The target is an Activator of Hsp90 ATPase 1 family protein from Leptonema illini: MLIDRTLQKTTVIHATAEAIWDALINPAKIKEYLYGTDTECDWKKGSPLVFRGQYEGHTYEDRGTILDIETGRSLSYSYWSSMSPLPDLPENYATVSFQLLPANGAVTLQLTQRGFTSEEGFSHSDTGWDQVLQKLKEIAER

The starting binder is an antibody Fv: VH: EVQLQQSGTVLARPGASVKMSCEASGYSYAFRIFHWVKQRPGQGLEWIGAIVPSKGETSYIQKFKGKAKLTAVTSTTSVYMELSSLTNEDSAVYYCTLRIFRFFLDYWGQGTLVTVSA VL: EIVLTQSPVTLSVTPGDSVSLSCRASRDVSIFVHWFQQTSHESPRLLIKYSLPSDSGIPSRFSGSGSGTDFTLSINSVETEDFGMYFCQQIYDKDKTFGGGTKLEIK

Modelled complex:
């Protein structure tokens, strides 16, 4: 059952929108900040999005769909983890969104996530996105 | 915040068995892996084994097969390790750790001291 | 089982020095190596997951690199709180072996 919690993160990145966009969609860079995860996606509205990897000898295959995409500006996708206790059904997918907002010689990257089913899931993502966004910022600013 | 609370210090004689516990609180994500790690005084870390409570899976490094037994209670967030046929070599601190899929977070308990003496 | 060999066993340095700690696996473990720090009597602390800091509280002077069989933990400009033990661990297979450790001590 969904809870009414929206996660929001804002990260100021001193790089071009193009460099940040590359970090968001380039499988080689995603692999760097998502713990060796292999990403498969055509990056078009309606495209399947698949994240594959292994965690301590256990394989995972997380899935989603690109809901909306404007190259260099915004990306939104649905997301379900193969490690979730909930079945792979549309109602169990979260929505993850990124927006790039250029201002003052930098770019603000906004992350929004909705579709949490528990306060524990919210807290887990709240902690986890901080680490991921910090690494993404470092990669983009190289 | 996730916290791991381990059971208290054990004083035991050679040949006995000890069962220690590790309880996770503040988090109950579906897929979790509990690890047990041995550290003798002034020595390095030895991985003992792991248990995945949701799947009932256990694994042990060869040295600890038959020495350690990992169990879990499926209705709680508690795991246990039993050490059998204790010797002086089993005197150590035993850590439990919890690794949670998604962002790969890692948590450590405070350790359980086991002292085996004649 | 996969054996991890850490070198040097002991590394004596002055605060401000930059150092590299080595971890070599007996066979290919891809990127799947963790690094732990133990600077007190307390539980070890996860510093590096593969090549990434474990959380936002890890100082930027710590970094990890490597894949296959050769892995490095780098510490740029060692600080006094960094002295202690460092362990690598492979998590490639279900037997999560540790290296023997490197002691980082003040010169």

Antibody residues are marked HC (heavy chain) or LC (light chain) and numbered sequentially along each chain, not by an antibody scheme. Unmarked residues belong to the target.

The site includes a stretch of strands and loop carrying Y55, E56, H58, Y60 and D62, a loop around M83, the area around Y35, and a helix running from E119 to E138. All structures and effects on binding described here are computed predictions, and they may be mistaken. Each step mutates the parent, meaning the best design so far.

## Step 1: LC K94→W

LC K94, in CDR-L3, lies just within reach of E56, G57 and H58. With tryptophan there, predicted binding is weaker, and the parent stays. The mutant cannot be placed reliably on the target. The bulky ring may fit poorly beside this loop, or the positive charge near E56 may matter.

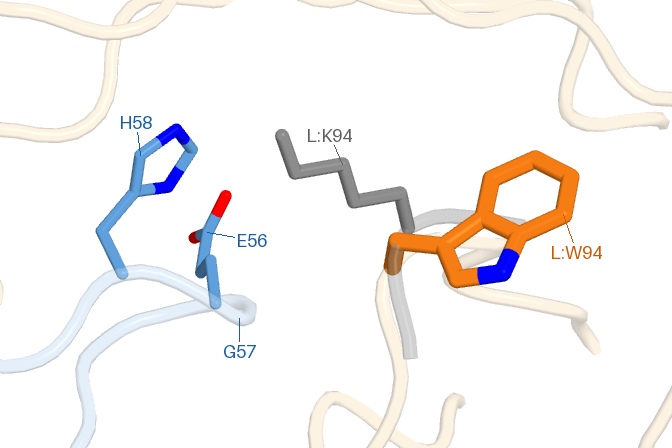
LC K94→W beside E56, G57 and H58, with the old side chain gray, the new one orange and target residues blue. Only one of the repeated predictions is pictured each time, with dashes for its possible hydrogen bonds; the text follows the consensus of the predictions, so the two can differ.

## Step 2: HC L105→Q

HC L105, in CDR-H3, rests against H124. Glutamine leaves predicted affinity about the same and is not kept. It also lies against H124, suggesting that this contact does not require a purely hydrophobic side chain.

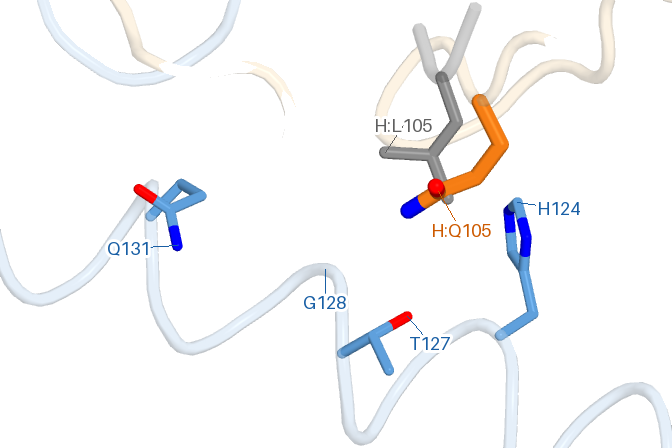
HC L105→Q with H124, T127, G128 and Q131.

## Step 3: LC Y92→T

LC Y92, in CDR-L3, makes a backbone hydrogen bond to Q54. Predicted binding is essentially unchanged with threonine, so the parent stands. The new residue only grazes Q54 and G57, while HC L105 gains contact with T127. Neither the ring nor that hydrogen bond appears essential.

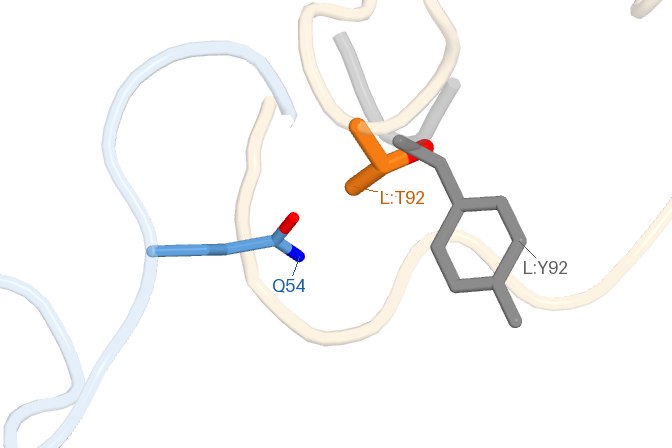
LC Y92→T next to Q54.

## Step 4: HC S28→N

HC S28, in CDR-H1, makes only glancing contact with E120. Asparagine makes no appreciable difference to predicted affinity, and serine stays. The new side chain finds no lasting partner, as might be expected at the rim of an interface.

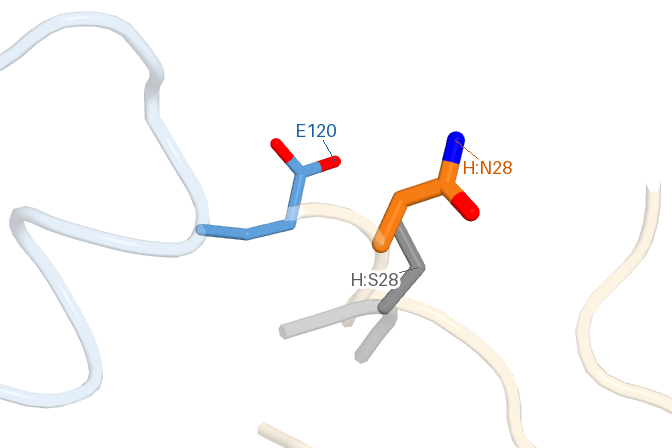
HC S28→N near E120.

## Step 5: LC L52→D, LC I91→K and LC Y92→L

In the parent, LC L52 of CDR-L2 lies against Y35 and K135. In CDR-L3, LC I91 contacts E56 and LC Y92 has its backbone bond to Q54. Together, the three mutations make predicted binding far weaker, and all are dropped.

There is no dependable model of this complex, and no single mutation can be blamed. Two hydrophobic contact residues become charged, which could be costly if they must shed water without finding good partners.

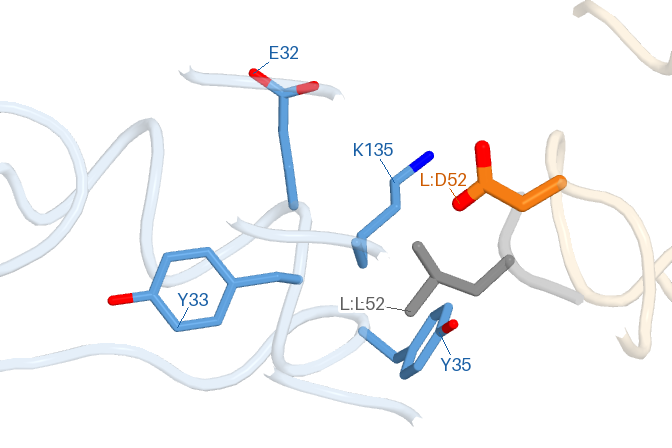
LC L52→D with E32, Y33, Y35 and K135.

## Step 6: HC A30→P, HC F101→I and LC D55→P

HC A30, in CDR-H1, touches P85, while HC F101, in CDR-H3, nestles among Y55, Y60 and M83. LC D55, in CDR-L2, just reaches Q131. Predicted affinity is far lower for this trio, so the parent is retained.

The binding geometry is too uncertain to interpret. Isoleucine may fail to replace the aromatic packing, and either proline could distort its loop, but these effects cannot be separated.

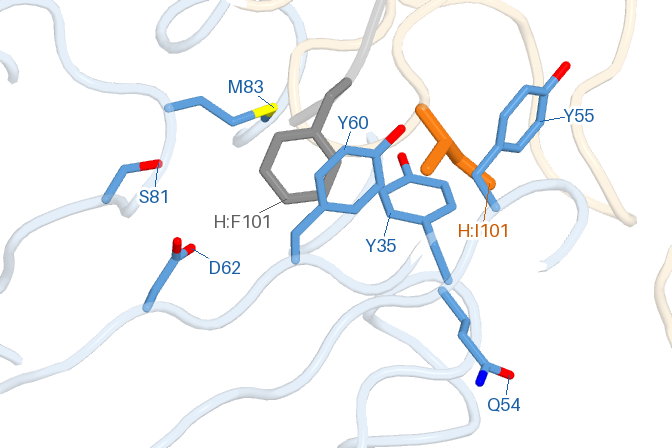
HC F101→I among target residues including Y55, Y60 and M83.

## Step 7: HC F104→Y

HC F104, in CDR-H3, sits against Y35 and Y55. Tyrosine gives stronger predicted binding, and this design becomes the parent.

The ring keeps both partners. Elsewhere, HC F31 gains contact with Y55 and HC L105 with T127, while HC R102 loses its packing against H124 and LC S54 its bond to Q131. The hydroxyl may suit these partly polar surroundings, but the contacts do not clearly explain the gain, since similar shifts accompany the neutral steps 2 and 3.

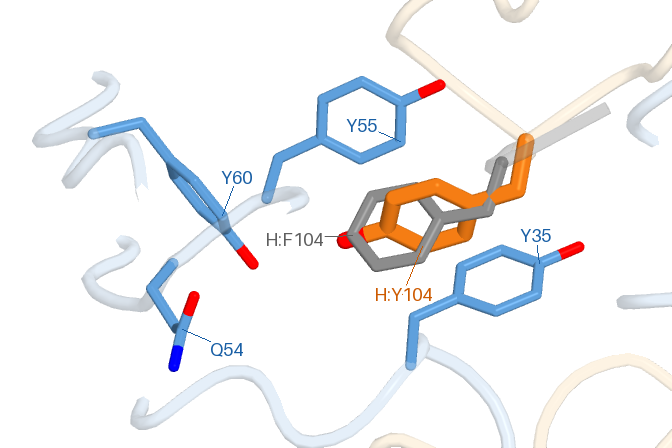
HC F104→Y with Y35, Q54, Y55 and Y60.

## Step 8: LC F32→S

LC F32, in CDR-L1, leans on Q54. Predicted affinity is lower with serine, and the mutation is discarded. Serine makes no consistent target contact, and the bond from LC Y92 to Q54 also disappears. The ring probably helps seat this edge of the light chain.

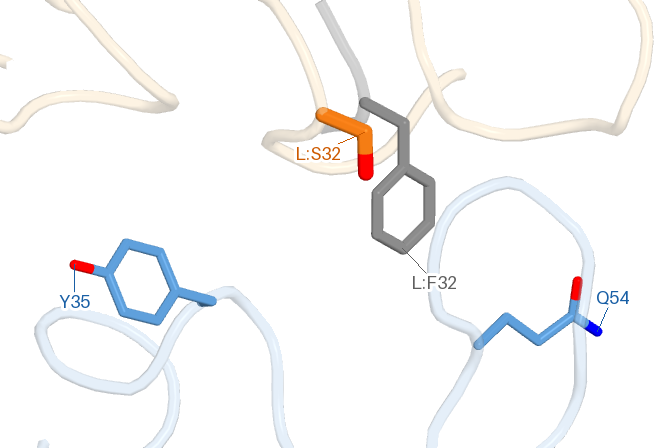
LC F32→S near Y35 and Q54.

## Step 9: HC S28→L, HC F103→L and LC K96→T

HC S28 skims E120. HC F103, in CDR-H3, contacts H124, S125, G128, W129 and V132 and makes a backbone hydrogen bond to Y35. LC K96, in CDR-L3, lies against E56 and hydrogen-bonds to its backbone. The combination has higher predicted affinity, and all three mutations are carried forward.

HC L28 still only skims E120, HC L103 meets H124 and T127, and LC T96 touches E56 without the hydrogen bond. CDR-H1 contacts also shift: HC Y27 adds E119 and S123, HC Y29 trades G121 for M83, and HC F31 loses Y55. The smaller side chains at HC 103 and LC 96 may let the antibody settle differently, though no one mutation can take the credit.

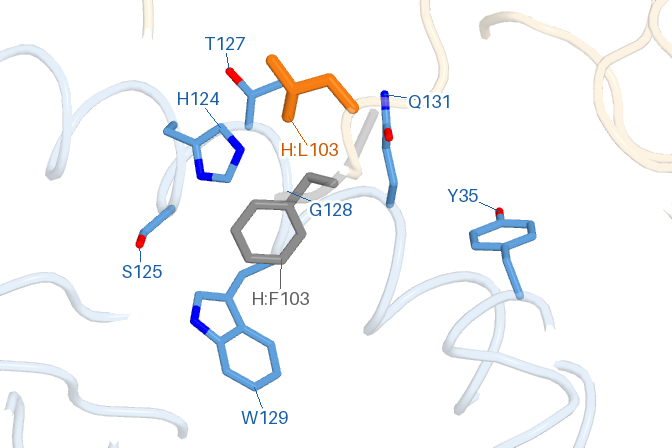
HC F103→L with target residues including Y35, H124, T127 and W129.

## Step 10: HC K55→R

HC K55, in CDR-H2, lightly brushes H58. Predicted binding is stronger with arginine, which joins the parent. Its own contacts with H58 and M83 are marginal, but HC F31 regains Y55. The benefit may therefore be indirect, as the contacts offer little further explanation.

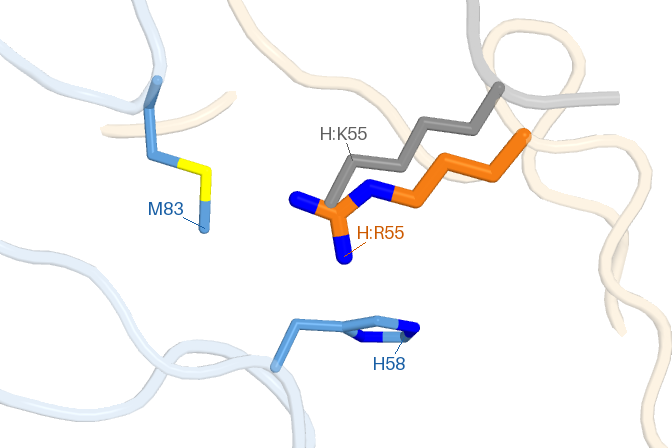
HC K55→R beside H58 and M83.

## Step 11: LC Y50→S

LC Y50, in CDR-L2, presses against Y35. The serine variant has weaker predicted binding and is set aside. Serine has no stable contact with the target. HC R102 picks up contact with L34 and a hydrogen bond to Y60, but these apparently do not make up for the lost packing between tyrosines.

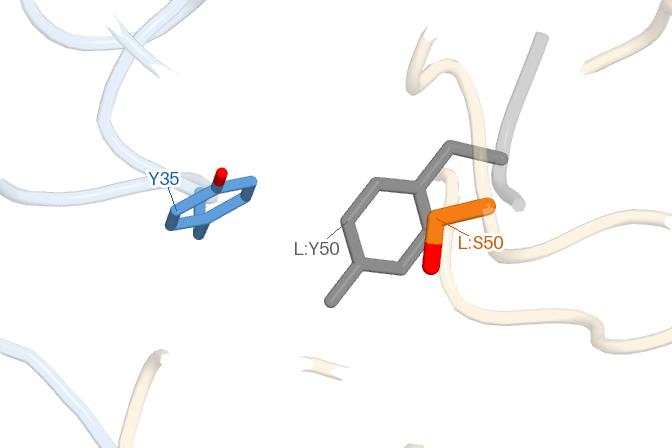
LC Y50→S next to Y35.

## Step 12: LC P53→D

LC P53, in CDR-L2, has no persistent target contact. With aspartate, predicted affinity is higher, making this the new parent.

LC D53 hydrogen-bonds to Y35 and lies against K135, forming a salt bridge with it. These new polar interactions seem to outweigh any repulsion from nearby E138. Removing proline may also let the loop adjust.

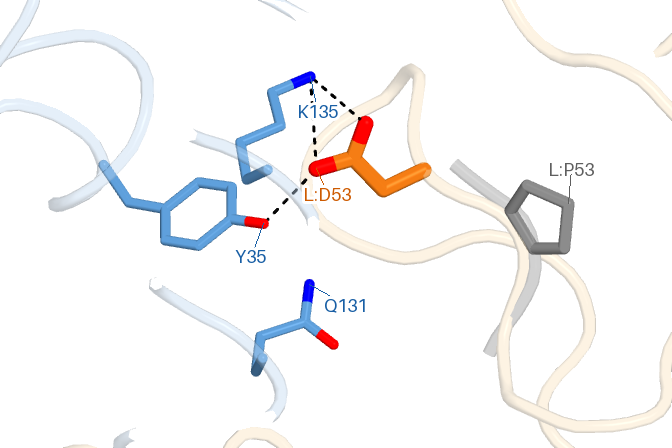
LC P53→D with Y35, Q131 and K135, the old binder overlaid on the new pose.

## Step 13: HC R102→N

In the current parent, HC R102 of CDR-H3 forms a salt bridge with D62 and a hydrogen bond to Y79. Asparagine makes predicted binding weaker, so arginine remains.

The new residue only grazes Y79, H124 and G128, and a hydrogen bond from HC E57 to H58 is lost too. Asparagine probably lacks both the reach and the charge to engage D62.

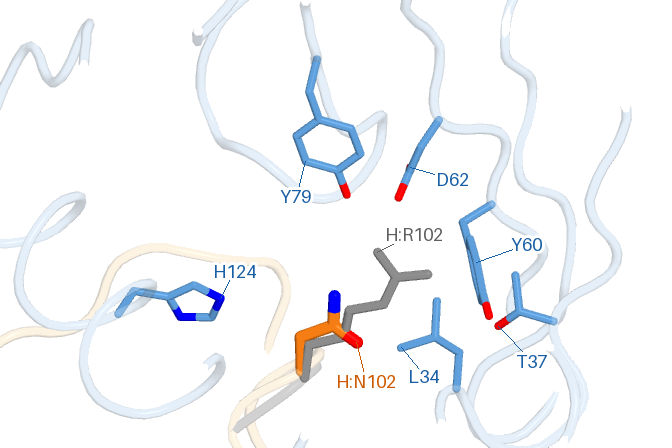
HC R102→N with target residues including Y60, D62, Y79 and H124.

## Step 14: HC R99→N

HC R99, in CDR-H3, lies against E56 and forms a salt bridge with it. Predicted affinity is far lower with asparagine, and the parent is kept.

HC N99 touches Y55 and E56 but cannot pair charges. Contacts also vanish between HC Y27 and E119, HC E57 and H58, and HC Y104 and V132, although LC Y92 regains its bond to Q54. The salt bridge likely offsets the cost of enclosing E56 and helps position the heavy chain.

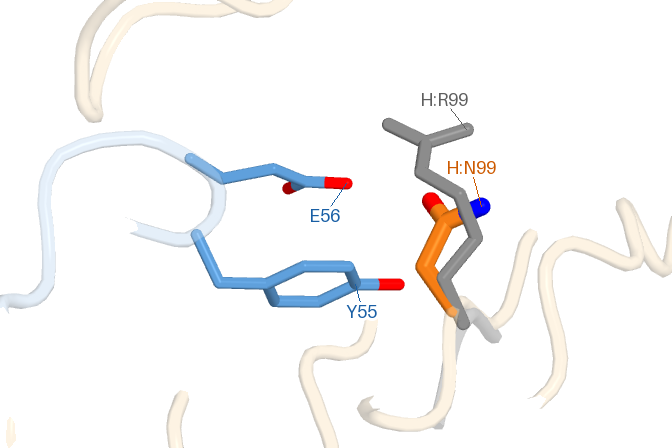
HC R99→N beside Y55 and E56.

## The resulting design

The best design is the parent established in step 12: VH: EVQLQQSGTVLARPGASVKMSCEASGYLYAFRIFHWVKQRPGQGLEWIGAIVPSRGETSYIQKFKGKAKLTAVTSTTSVYMELSSLTNEDSAVYYCTLRIFRLYLDYWGQGTLVTVSA VL: EIVLTQSPVTLSVTPGDSVSLSCRASRDVSIFVHWFQQTSHESPRLLIKYSLDSDSGIPSRFSGSGSGTDFTLSINSVETEDFGMYFCQQIYDKDTTFGGGTKLEIK

It carries HC S28→L, HC K55→R, HC F103→L, HC F104→Y, LC P53→D and LC K96→T. Its predicted binding is far stronger than that of the starting antibody, and its interface is modelled with confidence.

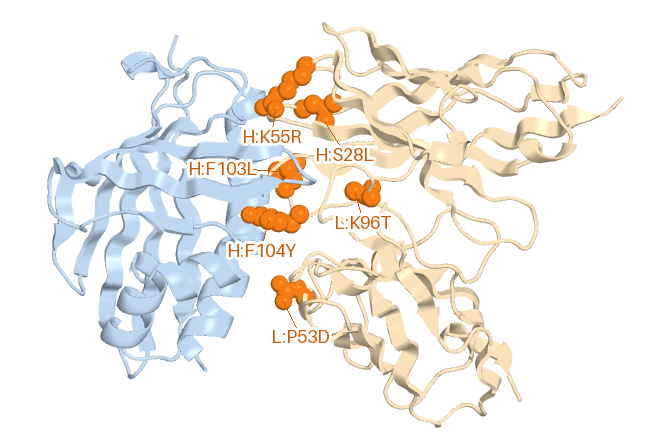
The whole final complex, with the target pale blue, the binder pale orange and side chains that differ from the start as orange spheres.

## What this target wants

The predictions favor matched charges at three places: arginine at HC 99 for E56, arginine at HC 102 for D62, and aspartate at LC 53 for K135.

Around these pairs, they favor aromatic packing. Tyrosines at HC 104 and LC 50 meet Y35, HC F101 and HC F31 cover Y55 and M83, and HC Y27 and HC Y29 lie against the helix near E120. Arginine is preferred to lysine at HC 55. Leucines at HC 28 and HC 103 and threonine at LC 96 are supported only as a set, while HC 28, HC 105 and LC 92 each tolerate a polar replacement without benefit.

The predictions argue against shortening either CDR-H3 arginine to asparagine, cutting LC F32 or LC Y50 down to serine, or placing tryptophan at LC 94. They also strongly disfavor two combinations: the one that puts charges at LC 52 and LC 91 alongside LC Y92→L, and the one that adds loop prolines while removing the ring of HC F101.